Designing a minibinder for the chemotaxis protein CheE

The starting design is a 63-residue, three-helix minibinder that lays its third helix against CheE.

Target sequence: MSVITWVRRKSRLASLISAPGGISVGAALKAADANLAPMRQEAMAVINDRLNTLSTIRSEDGPTDARVDRVYQASSTILDAASPFDLAHVSRAAHNLCEIADSHQYGRPFDWRVVDVHVRAMSLLMSLPTDDTAARDQVLQGLYQLAHKKGIAQKA

Starting binder: ESIEEEIEKEFDFESLESEEEAEEQFDEIIKKYQENYPISEEEIERIRKKFIRRALRIMNFRR

This is the structural model for those sequences.
């Protein structure tokens, strides 16, 4: 017998709709829309902050291995922040950089150009129109080909 | 060739269904290397951290 138990994160929309007090459907939907825009804006701010961090890690003090771990941490944060909303391509790019950081061998040199390419690619992905799927796919294919050149298996 | 590179070649990221499976696979693989190479517990835990977080990320992104 298998009992599936997990913690569900309540969506902000579901909370507003189920609020006691008899809020009209129209008012609930308007309040929900108003809440989603700030959440997306906060995600964008987190992503941009981490992109700035990624741009500077190469110049930080400390051993290469520690700085590559910081690349992973910043990329992982971007991956999570970009997972909801219309930012899936940014999340996929961040995943690719996480894979590159994780494949780095302890004590070995690291090709920092890979980080610069991913930062530029994610910035471009955030600026492209949401409905221009072909352009976003082309950017991702370039990143996947870069990872393939480094011997890292491409992930879906 | 580093030990980490050798473990990466042997580790199957694609078949895992849970964190427990990832830990079990890592434990099996590292045991072989511990018998033949002097590896500190600190180094083992550093390598484990990388492989487990990578396995979990792949599992979550696949879904």

On that helix, Lys50, Arg53, Arg54 and Arg57 face an acidic patch formed by the target's Asp69, Glu99 and Asp102. At either end, binder Arg46 rests on target Tyr106, and binder Phe61 lies against target Ser91, Arg92 and His95. The binder's N-terminal region reaches Gln105 in a target loop. Throughout, residues numbered up to 63 are the binder's, and higher ones are CheE's. All structures and outcomes are computed rather than measured, so each verdict on binding is a prediction.

Q: How does Lys50→Asn, in helix 3, compare with the starting design?

A: It ranks worse. Lys50 lies against target Asp102 and hydrogen bonds to the backbone of Asp102 and His104. Asn bonds only to Asp102, probably because it is too short to reach further along the loop. Phe61 picks up a contact with target Leu79, but the starting design stays as the parent, the best design so far.

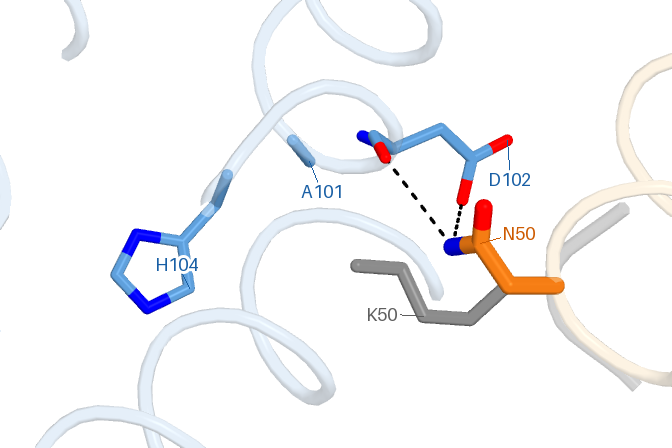
Lys50→Asn beside target Asp102 and His104, with the old side chain gray, the new one orange and target residues blue. These views use one predicted model apiece and draw its polar contacts as dashes; the text counts only contacts that most of the models share.

Q: What happens with Glu4→Gln/Glu24→Lys, in helices 1 and 2?

A: Predicted affinity rises, and this candidate becomes the parent. Glu4 only grazes the target loop, whereas Gln4 hydrogen bonds to the backbone of Asp102 and Ser103. An amide can donate to backbone carbonyls, which a carboxylate cannot. Elsewhere, the gains include a salt bridge from Lys49 to target Asp69, while Lys50 loses its bond to the Asp102 backbone. Position 24 has no lasting contact, so Gln4 is the likelier contributor, though neither mutation is tested alone.

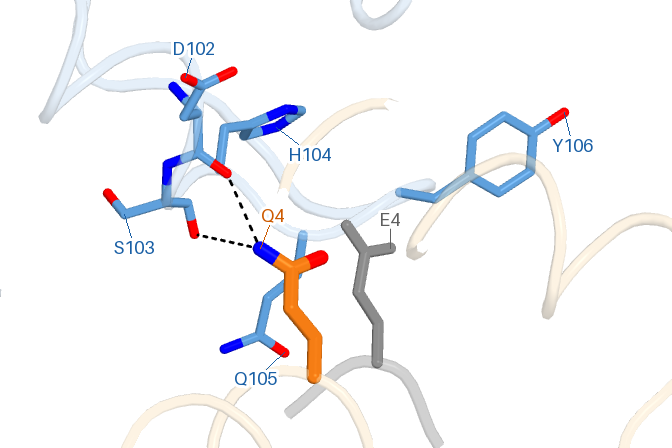
Glu4→Gln near target Asp102, Ser103, His104 and Gln105.

Q: What does the loop mutation Glu14→Asn do?

A: The ranking is about level, and the parent is kept. Glu14 forms a salt bridge with target Lys155 in the starting design but only brushes it in the parent. Asn gives up that touch, which seems to matter little.

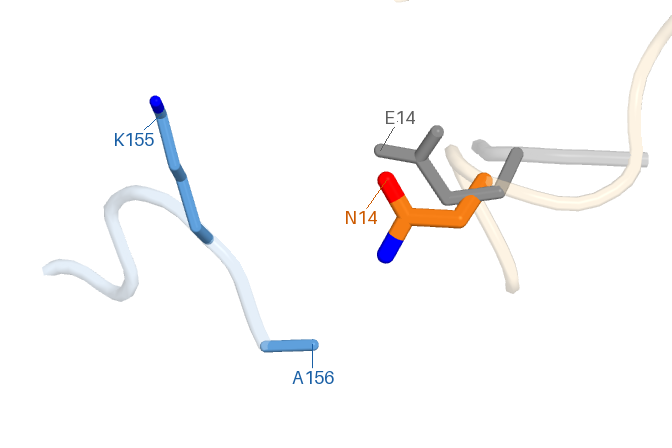
Glu14→Asn with target Lys155 and Ala156.

Q: How does Glu5→Asp/Phe11→Leu/Arg54→Gly fare?

A: It scores far below the parent and has no reliable modelled placement. In the parent, Glu5 on helix 1 hydrogen bonds to target Gln105, Arg54 pairs with target Glu99, and loop residue Phe11 stays off the interface. Gly removes a charge and tends to loosen helices, while Asp shortens the reach to Gln105. Either could hurt, but the mutations cannot be separated here.

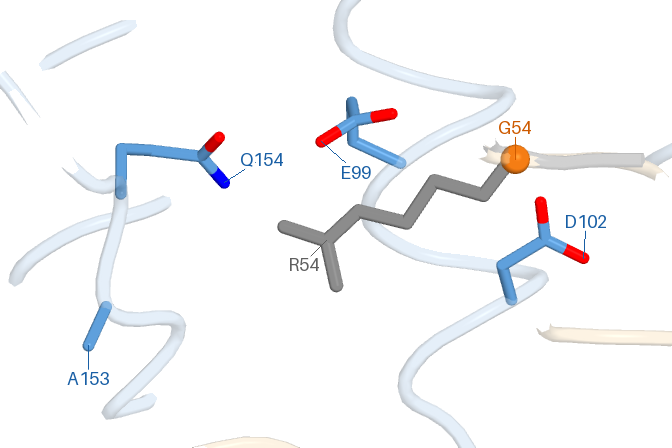
Arg54→Gly overlaid on the parent's pose, near target Glu99 and Asp102.

Q: Where does Gln4→Tyr, in helix 1, rank?

A: Below the parent. The hydrogen bonds to the backbone of target Asp102 and Ser103 give way to a glancing touch. The binder shifts and Ser2 loses its bond to target Gln105, although Lys50 and Arg57 gain hydrogen bonds. Together with the Glu4 comparison, this suggests that a slim amide suits the site better than a ring or an acid.

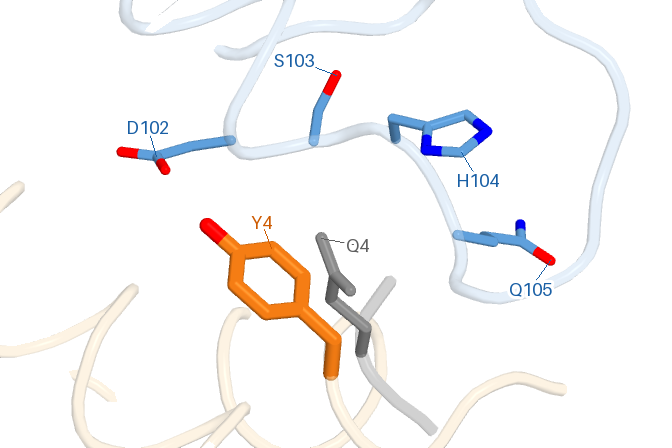
Gln4→Tyr beside target Asp102 and Ser103.

Q: What follows from Glu10→Gln/Arg46→His/Arg53→Glu?

A: Predicted binding is much weaker, with no dependable pose. The parent's Arg53 forms salt bridges with target Asp69 and Asp102 and leans on Tyr72, so Glu would put a negative charge between two others. Repulsion is a plausible cause, though His46 may also disturb the packing against target Tyr106. Glu10, in helix 1, has no stable contact to lose.

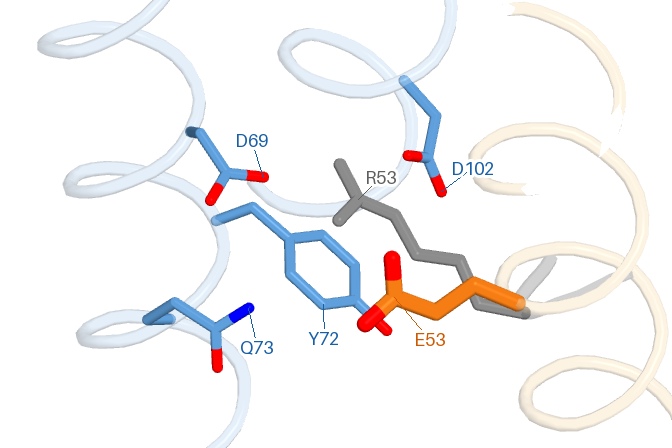
Arg53→Glu overlaid on the parent's pose, among target Asp69, Tyr72 and Asp102.

Q: How does Lys9→Tyr/Lys49→Asn, in helices 1 and 3, compare?

A: Predicted affinity falls. Asn49 loses the salt bridge that Lys makes with target Asp69, while position 9 goes from no regular contact to merely skimming target Lys155. The lost link at 49 is the more likely explanation, but it is not isolated.

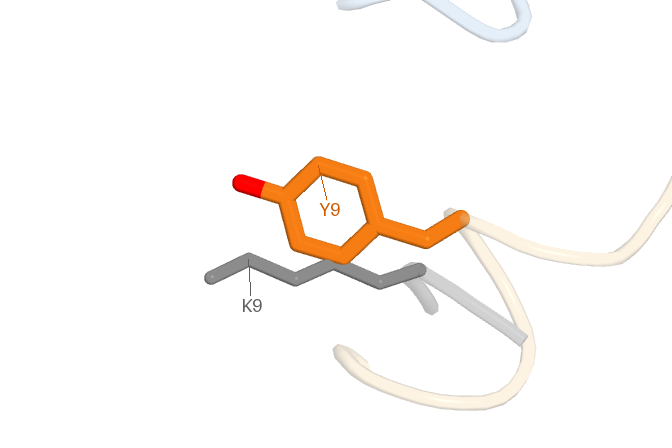
Lys9→Tyr, with no target residue near enough to draw.

Q: What is the effect of Arg57→Lys, in helix 3?

A: The candidate ranks far worse, and its position on CheE becomes uncertain. Arg57 forms salt bridges with target Glu99 and Asp102, hydrogen bonds to Tyr72, and nestles against Leu79, His95 and Cys98. Lys keeps the charge, so charge alone appears insufficient. The broad, flat guanidinium group of Arg can probably serve several partners in a way that a single amine cannot.

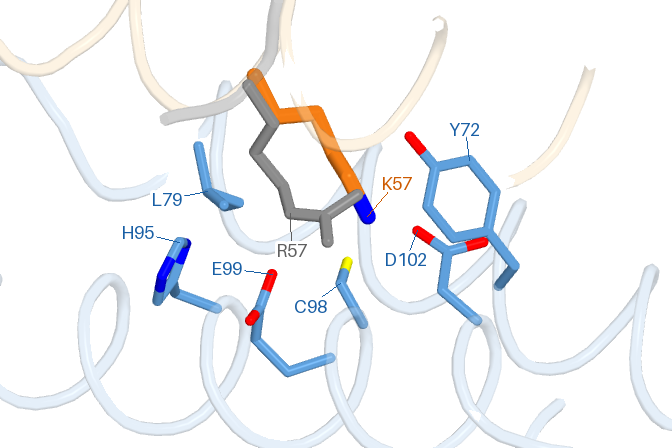
Arg57→Lys overlaid on the parent's pose, with target Tyr72, His95, Glu99 and Asp102.

Q: How does Asp12→Lys/Arg53→Tyr turn out?

A: Predicted affinity falls steeply, and no convincing pose emerges. Asp12 sits in a loop without a steady target partner. Tyr53 might still pack against target Tyr72, but it cannot replace the salt bridges of Arg53 to Asp69 and Asp102. That again points to position 53, although the loop mutation may contribute.

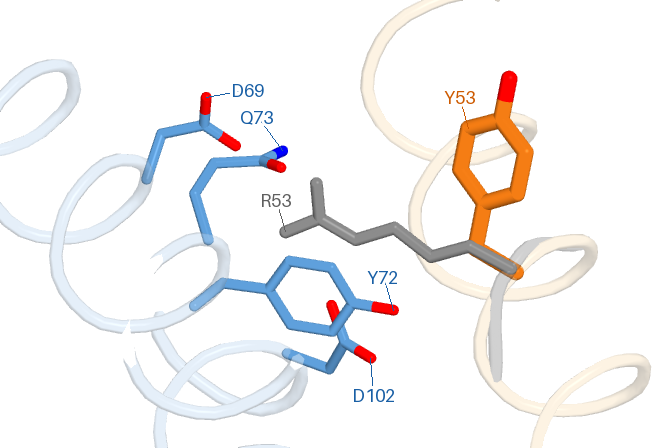
Arg53→Tyr overlaid on the parent's pose, near target Asp69, Tyr72 and Asp102.

Q: What about Lys9→Glu/Glu28→Lys/Lys49→Tyr, one mutation in each helix?

A: It scores above the parent and replaces it. Position 49 trades its salt bridge with target Asp69 for a hydrogen bond to Gln73, which suits the long reach and hydroxyl of Tyr. Along helix 3, Lys50 regains the Asp102 backbone, Arg57 bonds to His95 and Phe61 meets Leu79, while Arg53 loses its packing against Asp102. Positions 9 and 28 make no lasting contact before or after. The helix may be seated better, but the credit belongs to the set.

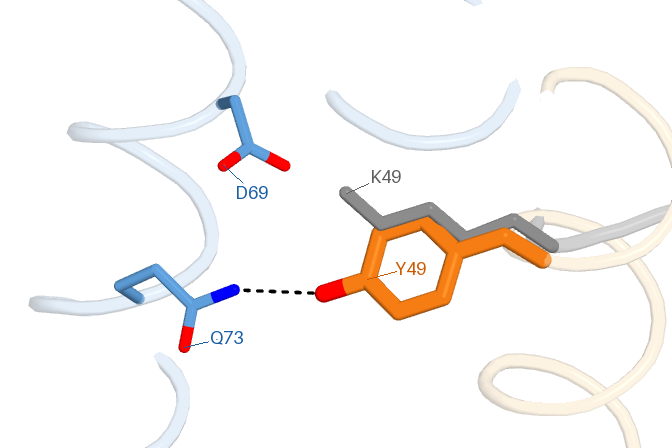
Lys49→Tyr beside target Asp69 and Gln73.

Q: Where does Gln4→Asn/Arg53→Lys/Arg54→Met land?

A: Far below the parent, without a trustworthy placement. Asn shortens the amide that reaches the target backbone, here at Asp102 and His104. Lys53 replaces the guanidinium spanning target Asp69 and Asp102, and Met54 cannot form the salt bridge to Glu99. Any of these could account for the drop.

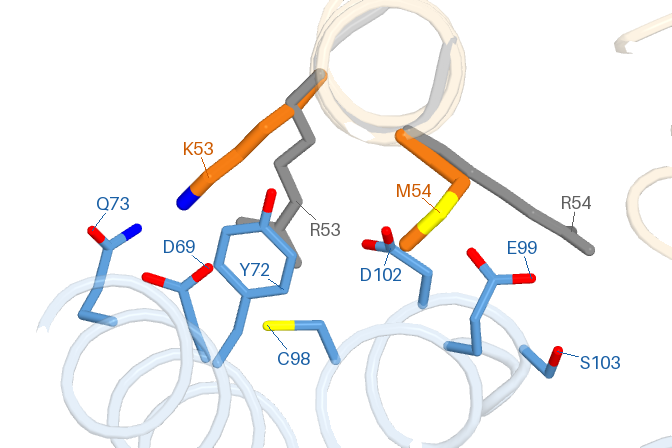
Arg53→Lys/Arg54→Met overlaid on the parent's pose, with target Asp69, Glu99 and Asp102.

Q: What does Tyr49→Pro do in helix 3?

A: Predicted binding is far weaker. The hydrogen bond to target Gln73 disappears, and the losses spread: Lys50 releases the Asp102 backbone, Arg54 stops packing against Asp102, and Arg57 loses its bond to His95. Pro lacks the backbone NH that a helix needs, so it probably distorts the main binding helix.

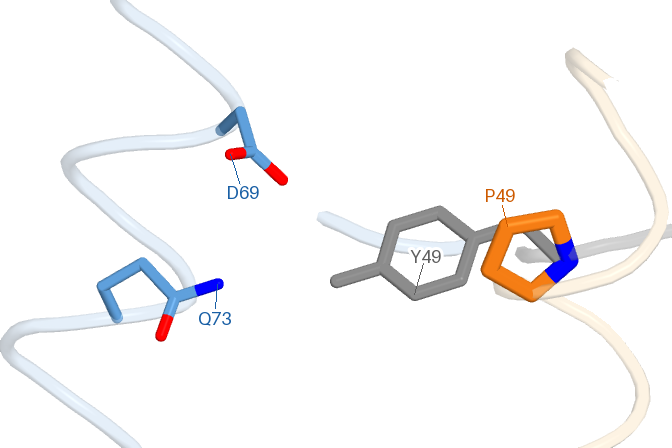
Tyr49→Pro near target Asp69 and Gln73.

Q: How does Ser2→Asn/Arg54→Asn perform?

A: It ranks much worse, and the modelled pose is unreliable. In the parent, Ser2 hydrogen bonds to target Gln105, while Arg54 pairs with Glu99 and rests on Asp102. Short, neutral Asn cannot supply that salt bridge. Every candidate lacking Arg54 falls far, which implicates it, though each carries other mutations too.

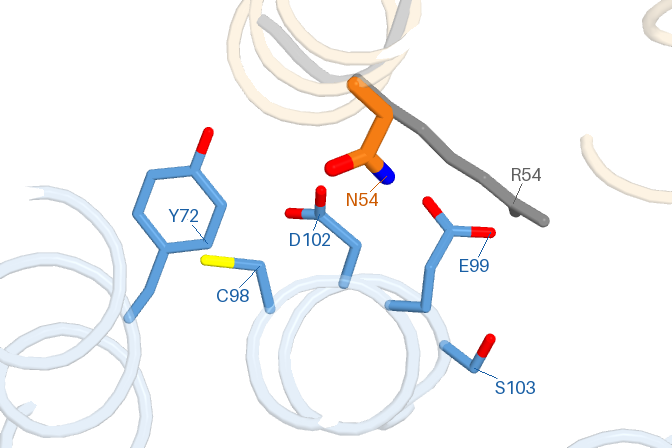
Arg54→Asn overlaid on the parent's pose, beside target Glu99 and Asp102.

Q: What comes of Glu1→Lys/Lys50→Met?

A: The candidate scores below the parent. Position 1 has no stable contact either way. Met50 still lies against target Asp102 but lacks the amine that bonds to the backbone of Asp102 and His104. Gln4 also loses its bond to Asp102, and Glu5 its bond to Gln105. Read alongside Asn50, this suggests that the position needs both length and a hydrogen bond donor.

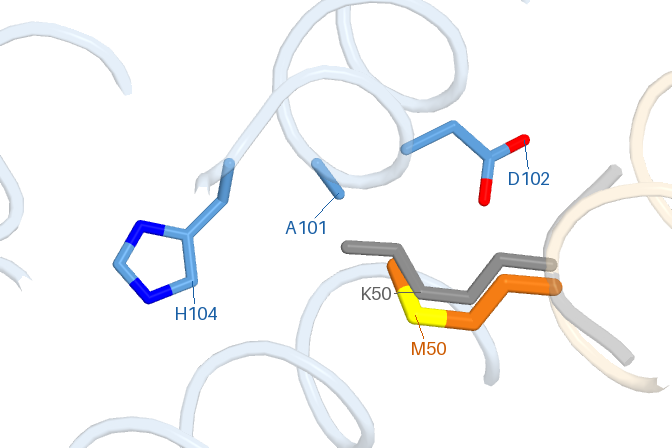
Lys50→Met with target Ala101, Asp102 and His104.

Q: How does Ile47→Leu, in helix 3, compare with the parent?

A: Predicted binding is stronger, and the mutation is carried forward. Neither side chain makes steady contact with CheE, so the contacts do not explain the gain. Leu generally favors helices more than Ile does and might steady this one, but that is conjecture.

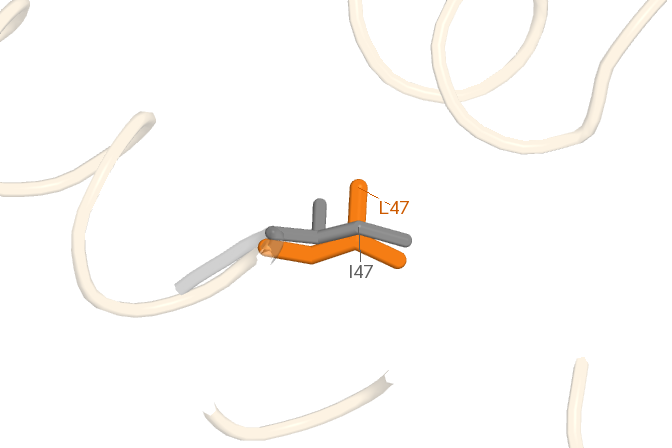
Ile47→Leu, with the old binder laid onto the new pose and no target residue close enough to draw.

Q: What results from Tyr49→Leu/Ile58→Leu/Phe61→Tyr, all in helix 3?

A: Predicted affinity falls sharply, so the parent stays. Tyr49, which in this parent hydrogen bonds to both target Asp69 and Gln73, gives way to a Leu that engages neither. Position 58 only skims target His95 and Glu99 in either form. Tyr61 keeps the contacts of Phe with Leu79, Arg92 and His95 but loses Ser91. The missing bonds at 49 are a plausible cause, possibly compounded at 61.

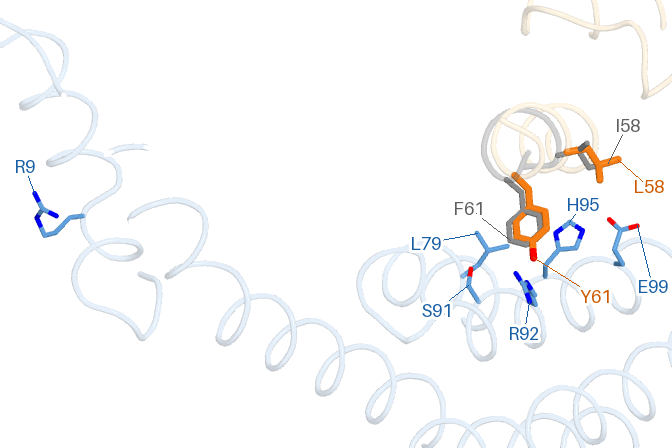
Ile58→Leu/Phe61→Tyr near target Leu79, Ser91, Arg92, His95 and Glu99.

The best design carries Glu4→Gln/Lys9→Glu/Glu24→Lys/Glu28→Lys/Ile47→Leu/Lys49→Tyr. It ranks far better than the start, and its interface is predicted with confidence.

Final binder: ESIQEEIEEEFDFESLESEEEAEKQFDKIIKKYQENYPISEEEIERLRYKFIRRALRIMNFRR

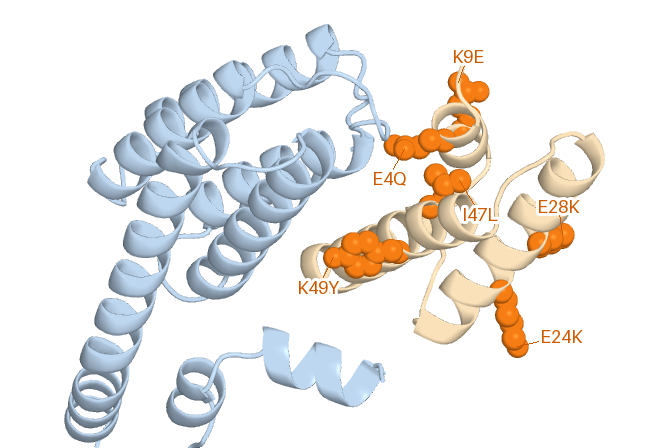
The final complex, with CheE pale blue, the binder pale orange and side chains that differ from the start as orange spheres.

For CheE, the predictions favor an unbroken helix presenting long, positive side chains to target Asp69, Glu99 and Asp102. The clearest case is binder Arg57, where even Lys ranks far worse. Arg53 and Arg54 also appear central, on evidence from combined mutations, and Lys50 supplies the reach and the donor for the target's backbone.

Around that core, the predictions favor Tyr49 bonding to target Asp69 and Gln73, Gln4 bonding to the backbone of Asp102 and Ser103, and Leu at the noncontacting position 47. The best design also keeps Phe61 against target Leu79 and His95, Arg46 on Tyr106, and Ser2 and Glu5 at Gln105. The changes to avoid, by these predictions, are shortening, neutralizing or reversing the core charges, placing Tyr at position 4, and putting Pro into the binding helix.